A phage tail protein from Enterobacteriaceae, possibly just one domain of it, poses a problem of mixed chemistry. Aromatic and aliphatic side chains on its strands and helices lie alongside charged loops, so a binder has to cover a greasy surface while giving partners to the polar groups it buries. The binder here is an antibody Fv. All structures and binding effects described come from computation rather than measurement.

Target sequence: MENYYYSPKENIFYPTSIRRLYEQANSWPSECTPVSDAIFEEFSDIPKGKQRIVGKDGMPALIDIPIKE

Starting design: VH: QVQLQQSGPGLVKPSQTLSLTCGISGDSITTSGTKWNWLRQSPSRGLEWLGRTYYRSSWINDYAVSMKSRITINPDTSRNQFSLQLNSVTPEDTAVYYCARTARSFVDGSFIIDQVWGRGTLVTVSS VL: QSVLTQPPSASGTPGQRVTISCSGSSSNFANTPVNWYQQVPGKPPKLLIYYNLVRPSGVSDRFSGSKSGTSASLAISGLQSEDEADYYCEAKGPNGNYFVFGGGTKLTVL

A model of the two together, with the target as the first chain:
Amino acid sequence: MENYYYSPKENIFYPTSIRRLYEQANSWPSECTPVSDAIFEEFSDIPKGKQRIVGKDGMPALIDIPIKE
Amino acid sequence: QVQLQQSGPGLVKPSQTLSLTCGISGDSITTSGTKWNWLRQSPSRGLEWLGRTYYRSSWINDYAVSMKSRITINPDTSRNQFSLQLNSVTPEDTAVYYCARTARSFVDGSFIIDQVWGRGTLVTVSS
Amino acid sequence: QSVLTQPPSASGTPGQRVTISCSGSSSNFANTPVNWYQQVPGKPPKLLIYYNLVRPSGVSDRFSGSKSGTSASLAISGLQSEDEADYYCEAKGPNGNYFVFGGGTKLTVL
């Protein structure tokens, strides 16, 4: 059992252990995927100059913060 | 259990550097999953996060965007403490300053967010 | 100002239910978990609710949190005199501002 879920629609992580509380509040995301601790650790604290986006496969990815036009 | 002891002068003159220290008992500054923060609180600005330091393969510092040009946070593993330096202070930097430990962990299979705050240090910036 | 907006004050009588709102203007807020803090005068803030609705150990079940889109809410049921305090919402902000606080709400128990 993985410790985290990732919601691509919301681009945030949910600890699995709080799922029941969220379901009782009708707040658990409708589409989410369990992810490894390694994925959570890599993408939860975003490095300076980067931002987290939803990748093509529905998994988190990092890109450089875009240069403004 | 984990306690934070703040020290440093309560009065600083404008244009000088504000320096505070937070000592840690009951935990190590290098404990995995922990982050070591400075915050402040004033009537005019409310609660503000200033920055943090933590160890992940190397020491990492994160600073609030508004503070980046003036702030330094340094860990000291040999003394188990971390410090705040804020350069070029003005009276608007008058506030109660807090250090705080934040952690995310699993305890008995349950995810928790755990926080320990220092008691606060009033720092007045006045000539 | 990174702005989580709270009403500056709220009030209620003992036994009543009071809610305190928190709204964010940034696009990030809708997708960011909200935390709540209680601060009794002379003390540091204490974490009351995290991840929108989770209570830490030792926090009364009279406190509950919720979040919908751009607005979050703290509810206090069975209001008691010791609930008189300042309450702050907090969420991760943009550009590496990891803790952004609301302006606080002073709760008075009448």
């Amino acid at each position: 059992m993985e410790n985290y879920y990732y919601s691509p629609k919301e681009n945030i992580f949910y600890p699995t252990s709080i799922r029941r509380l969220y379901e009782q509040a009708n707040s658990w995301p409708s589409e989410c995927t369990p992810v490894s601790d390694a994925i959570f650790e890599e993408f939860s604290d975003i490095p300076k100059g980067k931002q987290r986006i939803v990748g093509k496969d529905g998994m988190p990815a990092l890109i450089d913060i875009p240069i403004k036009e | 259990q984990v306690q934070l002891q703040q020290s440093g002068p309560g009065l600083v003159k404008p244009s000088q550097t504000l320096s505070l220290t937070c000592g840690i008992s009951g935990d190590s500054i290098t404990t995995s999953g922990t982050k070591w923060n400075w915050l402040r609180q004033s009537p005019s600005r409310g609660l503000e996060w200033l920055g943090r330091t933590y160890y992940r393969s190397s020491w990492i510092n994160d600073y609030a965007v508004s503070m980046k040009s003036r702030i330094t946070i340094n860990p000291d593993t040999s003394r188990n403490q971390f410090s705040l330096q804020l350069n070029s202070v003005t009276p608007e930097d008058t506030a109660v300053y807090y250090c705080a430990r934040t952690a995310r962990s699993f305890v008995d299979g349950s995810f928790i967010i755990d926080q320990v705050w220092g008691r606060g240090t009033l720092v007045t910036v006045s000539s | 100002q990174s702005v989580l907006t709270q009403p500056p004050s709220a009030s209620g009588t003992p036994g009543q239910r009071v809610t305190i709102s928190c709204s964010g203007s940034s696009s990030n807020f809708a997708n960011t978990p909200v935390n709540w803090y209680q601060q009794v005068p002379g003390k540091p803030p204490k974490l009351l609710i995290y991840y929108n609705l989770v209570r830490p150990s030792g926090v009364s079940d009279r406190f509950s949190g919720s979040k919908s889109g751009t607005s979050a809410s703290l509810a206090i049921s069975g209001l008691q005199s010791e609930d008189e305090a300042d309450y702050y919402c907090e969420a991760k902000g943009p550009n590496g501002n990891y803790f952004v606080f609301g302006g606080g709400t002073k709760l008075t128990v009448l």

Numbering runs sequentially along each chain, without an antibody numbering scheme. In the starting model, heavy-chain K35, R52, R56 and R104 form salt bridges with target D45. CDR-H3 lies against target N3, Y4, P15 and F40, while CDR-L2 covers target I18, L21 and Y22. Each mutant is made from the current lead and compared with it.

## Mutant 1: light-chain 98

The mutation is Y to L at position 98, in CDR-L3, where the tyrosine hydrogen-bonds to the backbone of target I46. The change is predicted to be beneficial, and this mutant becomes the current lead.

L98 has no steady contact with the target, so the contacts do not explain the gain. The hydrogen bond appears dispensable.

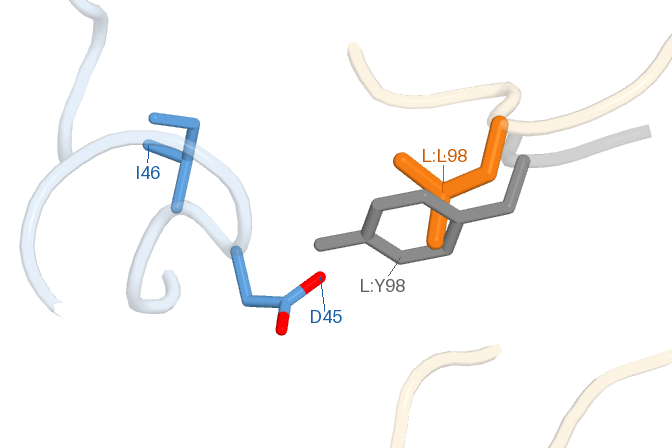
Light-chain Y to L at position 98 near target D45 and I46, with the old side chain gray, the new one orange and target residues blue. Dashes in these pictures mark polar contacts in a single prediction; the text follows the consensus of the predictions, so the two can differ.

## Mutant 2: light-chain 96

Also in CDR-L3, G to S at position 96 replaces a glycine that has no steady target contact. The mutant is predicted to bind better, and the serine is carried forward.

S96 only grazes target I46, but its neighbors change. Light-chain N95 now packs against and hydrogen-bonds to target Q51. Light-chain K92 bonds to the backbone of target S44 and is no longer close to the like charge of target R52. Serine is less flexible than glycine and may favor a better-fitting loop shape.

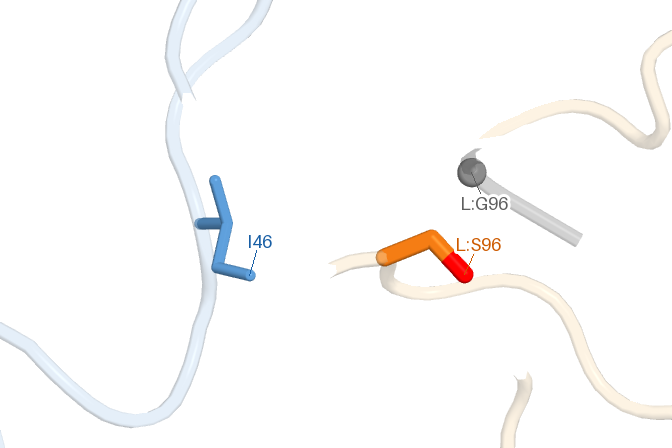
Light-chain G to S at position 96 beside target I46, with the old binder laid onto the new pose.

## Mutant 3: heavy-chain 111

F to W at position 111 enlarges a CDR-H3 ring that packs against target Y4 and P15, on a residue whose backbone hydrogen-bonds to target S17. This is predicted to be very harmful, and the lead keeps F111.

W111 retains the backbone bond but loses the packing on both Y4 and P15. The larger indole probably cannot settle where the phenyl ring fits.

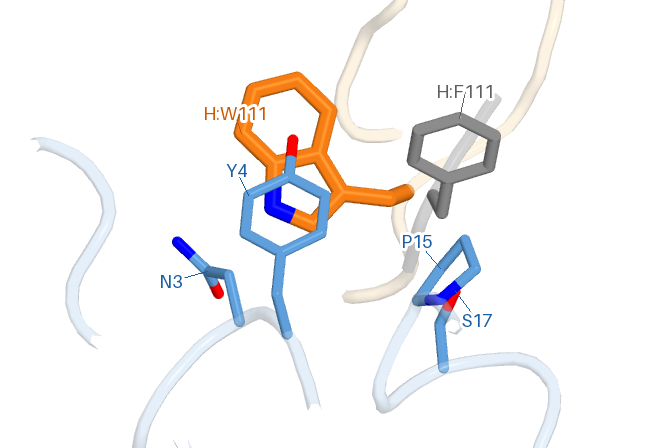
Heavy-chain F to W at position 111, with target N3, Y4, P15 and S17.

## Mutant 4: heavy-chain 61

In CDR-H2, N61 makes a backbone hydrogen bond with target K48. The mutation, N to D at position 61, is predicted to be neutral and is not kept.

D61 forms a salt bridge with K48, while heavy-chain R56 loses one with target E41. The changes may cancel, or the new ion pair may barely repay the cost of shedding water.

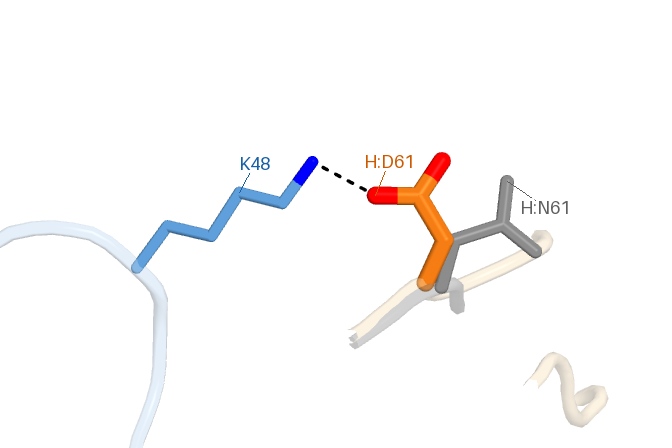
Heavy-chain N to D at position 61, with target K48.

## Mutant 5: light-chain 51

Y to V at position 51 alters a well-connected CDR-L2 residue. The tyrosine hydrogen-bonds to the backbone of target F13, packs against target Y14, P15 and I18, and makes a backbone hydrogen bond with target Y22. The mutant is predicted to bind far worse and is set aside.

No reliable pose emerges, so new contacts cannot be read. Valine lacks both the ring and the hydroxyl, and likely cannot replace the packing or the polar link to F13.

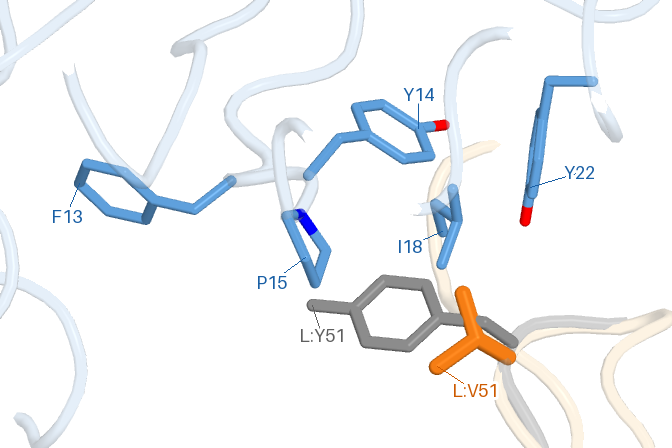
Light-chain Y to V at position 51, laid onto the earlier design's pose, with target F13, Y14, P15, I18 and Y22.

## Mutant 6: heavy-chain 102

T to V at position 102 exchanges a hydroxyl for a methyl on a CDR-H3 residue with no steady target contact. The swap is predicted to be harmless but brings no gain, so the lead is unchanged.

V102 also stays clear of the target, which probably explains the tolerance. Light-chain N95 loses its hydrogen bond to target Q51 without evident cost.

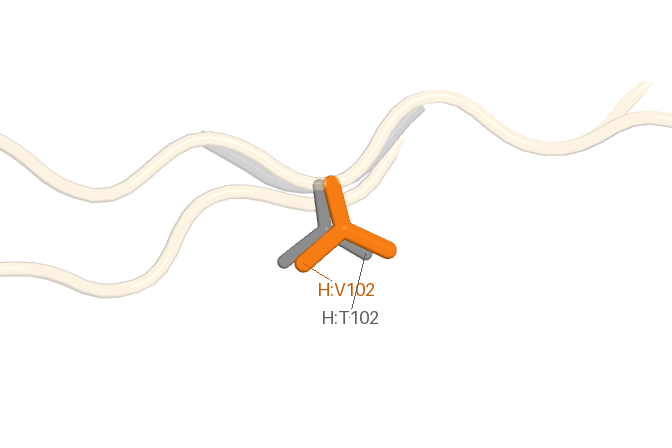
Heavy-chain T to V at position 102, with no target residue close enough to be drawn.

## Mutant 7: heavy-chain 106

F106 in CDR-H3 rests on target N3 and Y4. Changing F to S at position 106 is predicted to be strongly deleterious, and the phenylalanine stays.

S106 only brushes Y4, and light-chain N95 stops packing on target Q51. A small polar side chain presumably leaves bare the surface that the ring covers.

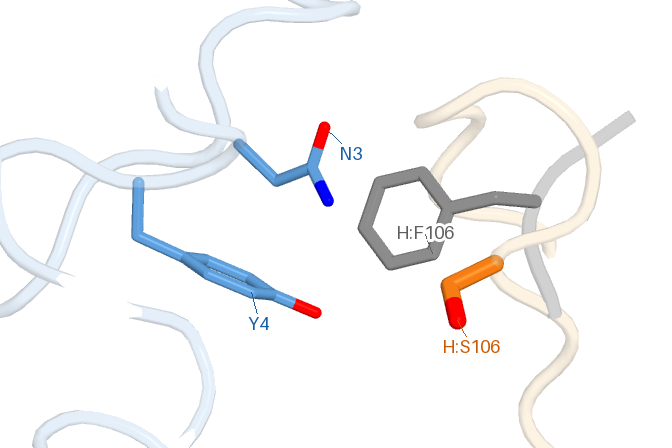
Heavy-chain F to S at position 106, with target N3 and Y4.

## Mutant 8: light-chain 33

P to I at position 33 changes a CDR-L1 residue that packs against target I12. The mutation is predicted to be helpful and joins L98 and S96 in the current lead.

I33 still packs on I12, and light-chain N31 trades its packing on target E10 for a hydrogen bond to that residue's backbone. Light-chain K92 and N95 lose their hydrogen bonds to target S44 and Q51, so those seem unnecessary. Isoleucine may fit I12 better, or removing proline may let the loop adjust.

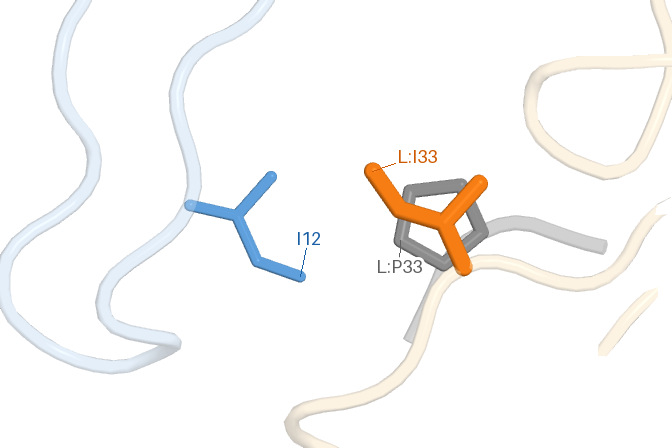
Light-chain P to I at position 33, with target I12.

## Mutant 9: heavy-chain 111

F to A at position 111 removes the ring that lies on target Y4 and P15. The mutant is predicted to bind worse and is dropped.

A111 keeps the backbone bond to target S17 but not the packing. A new hydrogen bond from heavy-chain R104 to Y4 does not make up the difference. Since tryptophan also loses this packing, fit seems to matter more than bulk.

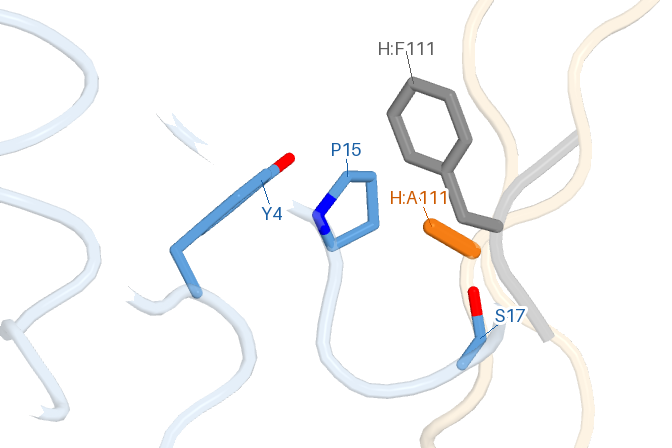
Heavy-chain F to A at position 111, with target Y4, P15 and S17.

## Mutant 10: light-chain 51

Y to I at position 51 puts a branched aliphatic group in place of the tyrosine that contacts target F13, Y14, P15, I18 and Y22. The effect is predicted to be severely harmful, and Y51 remains.

I51 packs on P15, I18 and Y22 and keeps the backbone bond with Y22, but loses the Y14 contact and the bond to F13. Heavy-chain R56 takes over from heavy-chain Y54 in packing on target D45. Together with valine, this suggests that hydrophobicity alone is insufficient, though neither mutant separates the ring's role from the hydroxyl's.

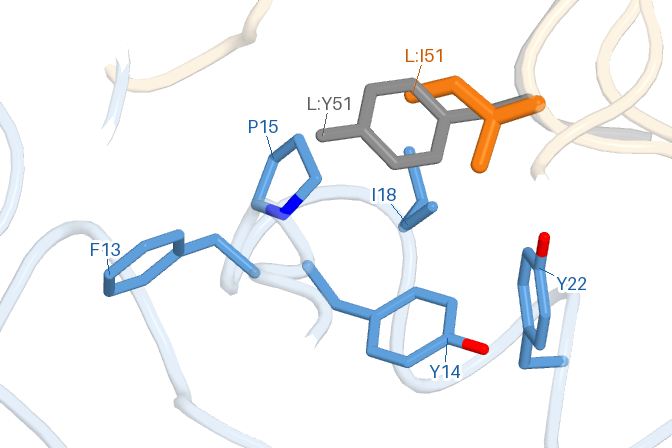
Light-chain Y to I at position 51, with target F13, Y14, P15, I18 and Y22.

## Mutant 11: heavy-chain 110

S110 in CDR-H3 sits in slight contact with target S17. With S to A at position 110, binding is predicted to be about the same, and the lead stands.

A110 touches S17 just as lightly, so the hydroxyl appears to contribute little.

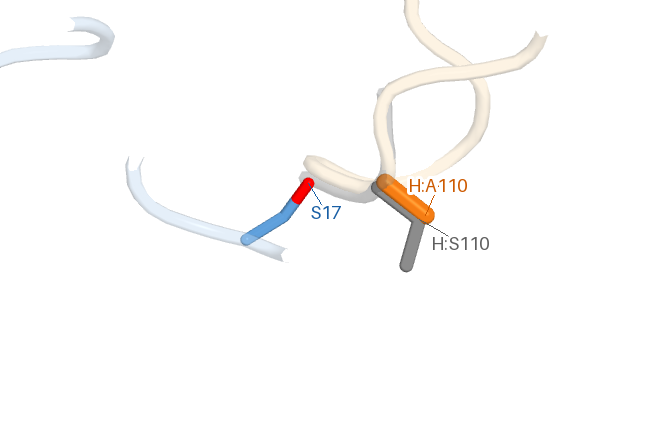
Heavy-chain S to A at position 110, with target S17.

## Mutant 12: light-chain 32

T to I at position 32 adds hydrophobic bulk to a CDR-L1 residue that skims target I12. It is predicted to be neutral and is not adopted.

Light-chain I32 gets no firmer hold on I12, although light-chain N97 gains packing on target I46. Unlike position 33, this position seems poorly placed to use an isoleucine.

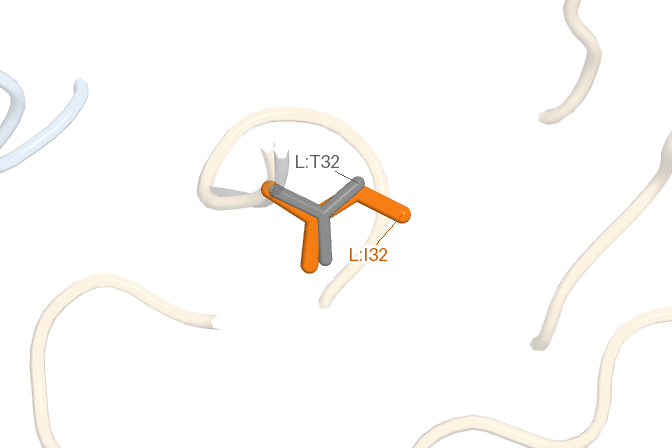
Light-chain T to I at position 32, with no target residue close enough to be drawn.

## Mutant 13: light-chain 53

L53 in CDR-L2 packs against L21 and Y22 on a target helix. L to P at position 53 is predicted to be highly deleterious, so the leucine is retained.

The mutant cannot be placed on the target with confidence. Proline removes the leucine's reach and constrains the backbone, which may also disturb nearby light-chain Y51.

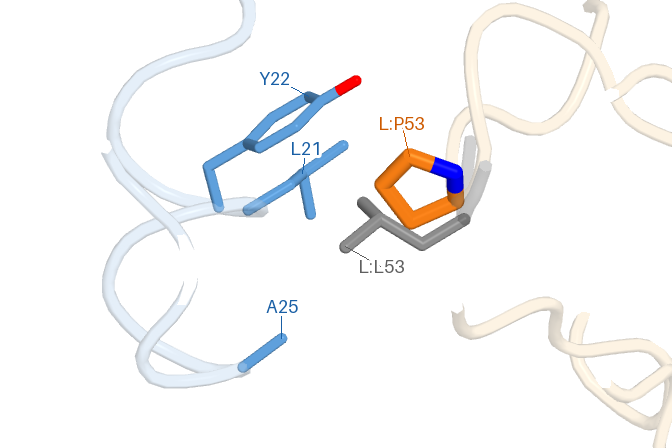
Light-chain L to P at position 53, with target L21, Y22 and A25.

## Mutant 14: heavy-chain 61

N to W at position 61 replaces a residue that, in the current lead, only grazes target K48. The change is predicted to be neutral and is left out.

W61 finds no steady target contact, while light-chain N97 picks up packing on target I46. Tolerance of both aspartate and tryptophan suggests a peripheral position with room to spare.

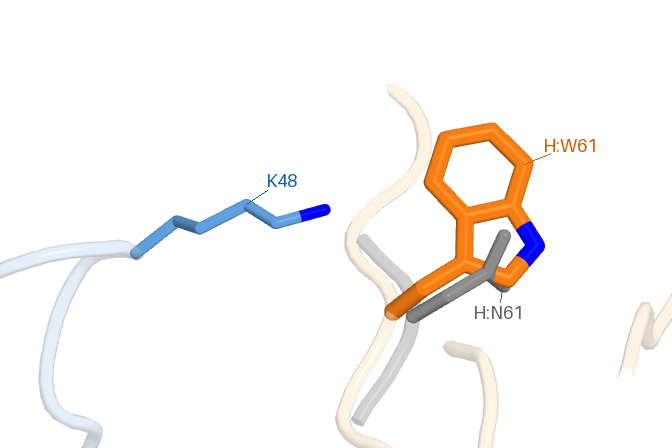
Heavy-chain N to W at position 61, with target K48.

## Mutant 15: heavy-chain 111

F to G at position 111 strips the side chain from the residue that contacts target Y4, P15 and S17. This is predicted to be harmful, and the lead again keeps F111.

G111 has no steady contact, losing even the backbone bond to S17. Light-chain P94 gains a backbone hydrogen bond with target R52 and light-chain N95 packs against it, while light-chain N31 loses its bond to target E10. As with tryptophan and alanine, lost packing on Y4 and P15 is the likely cost.

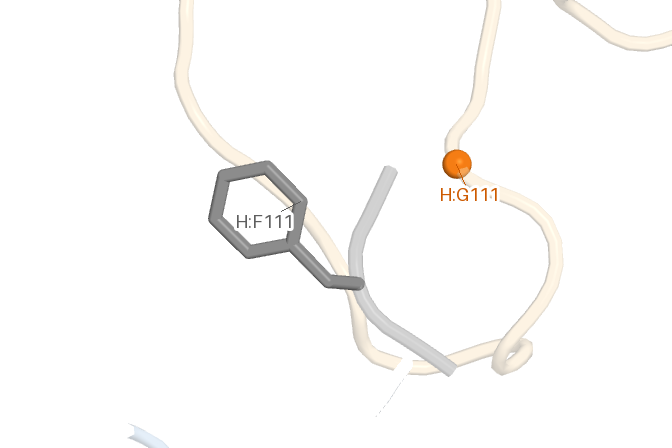
Heavy-chain F to G at position 111, with the old binder laid onto the new pose and no target residue close enough to be drawn.

## The final design

The best design is mutant 8, which carries the light-chain mutations Y to L at position 98, G to S at position 96 and P to I at position 33. It is predicted to bind far better than the start, with a confidently modelled interface.

Final sequence: VH: QVQLQQSGPGLVKPSQTLSLTCGISGDSITTSGTKWNWLRQSPSRGLEWLGRTYYRSSWINDYAVSMKSRITINPDTSRNQFSLQLNSVTPEDTAVYYCARTARSFVDGSFIIDQVWGRGTLVTVSS VL: QSVLTQPPSASGTPGQRVTISCSGSSSNFANTIVNWYQQVPGKPPKLLIYYNLVRPSGVSDRFSGSKSGTSASLAISGLQSEDEADYYCEAKGPNSNLFVFGGGTKLTVL

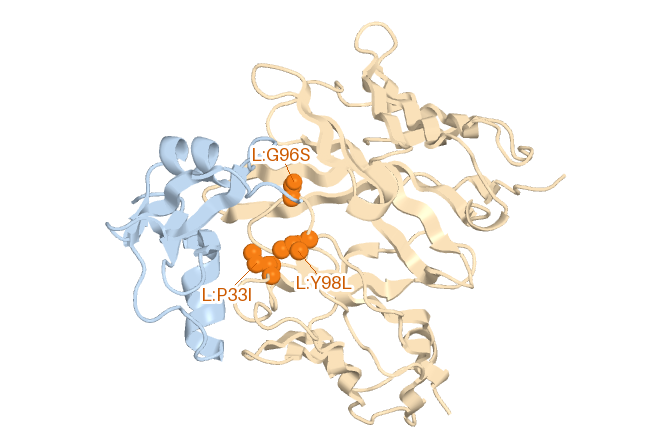
The whole final complex, with the target pale blue, the binder pale orange and side chains that differ from the start as orange spheres.

## What this target wants

The predictions favor well-fitted aromatic rings on the target's hydrophobic face: phenylalanine at heavy-chain 106 against target N3 and Y4, phenylalanine at heavy-chain 111 against target Y4 and P15, and tyrosine at light-chain 51 to cover target Y14, P15 and I18 and bond to the F13 backbone. Aliphatic residues complete the cover, with light-chain L53 on target L21 and Y22 and light-chain I33 on target I12. The basic heavy-chain cluster around target D45 persists in the final model, though no mutant tests it.

The predicted gains come from CDR-L1 and from CDR-L3, where L98 and S96 help with little direct contact. An added salt bridge or bulk at heavy-chain 61 offers no predicted benefit, nor do the swaps at heavy-chain 102 and 110 or light-chain 32. The predictions argue against shrinking the key aromatic residues, enlarging heavy-chain 111 to tryptophan, or putting proline at light-chain 53.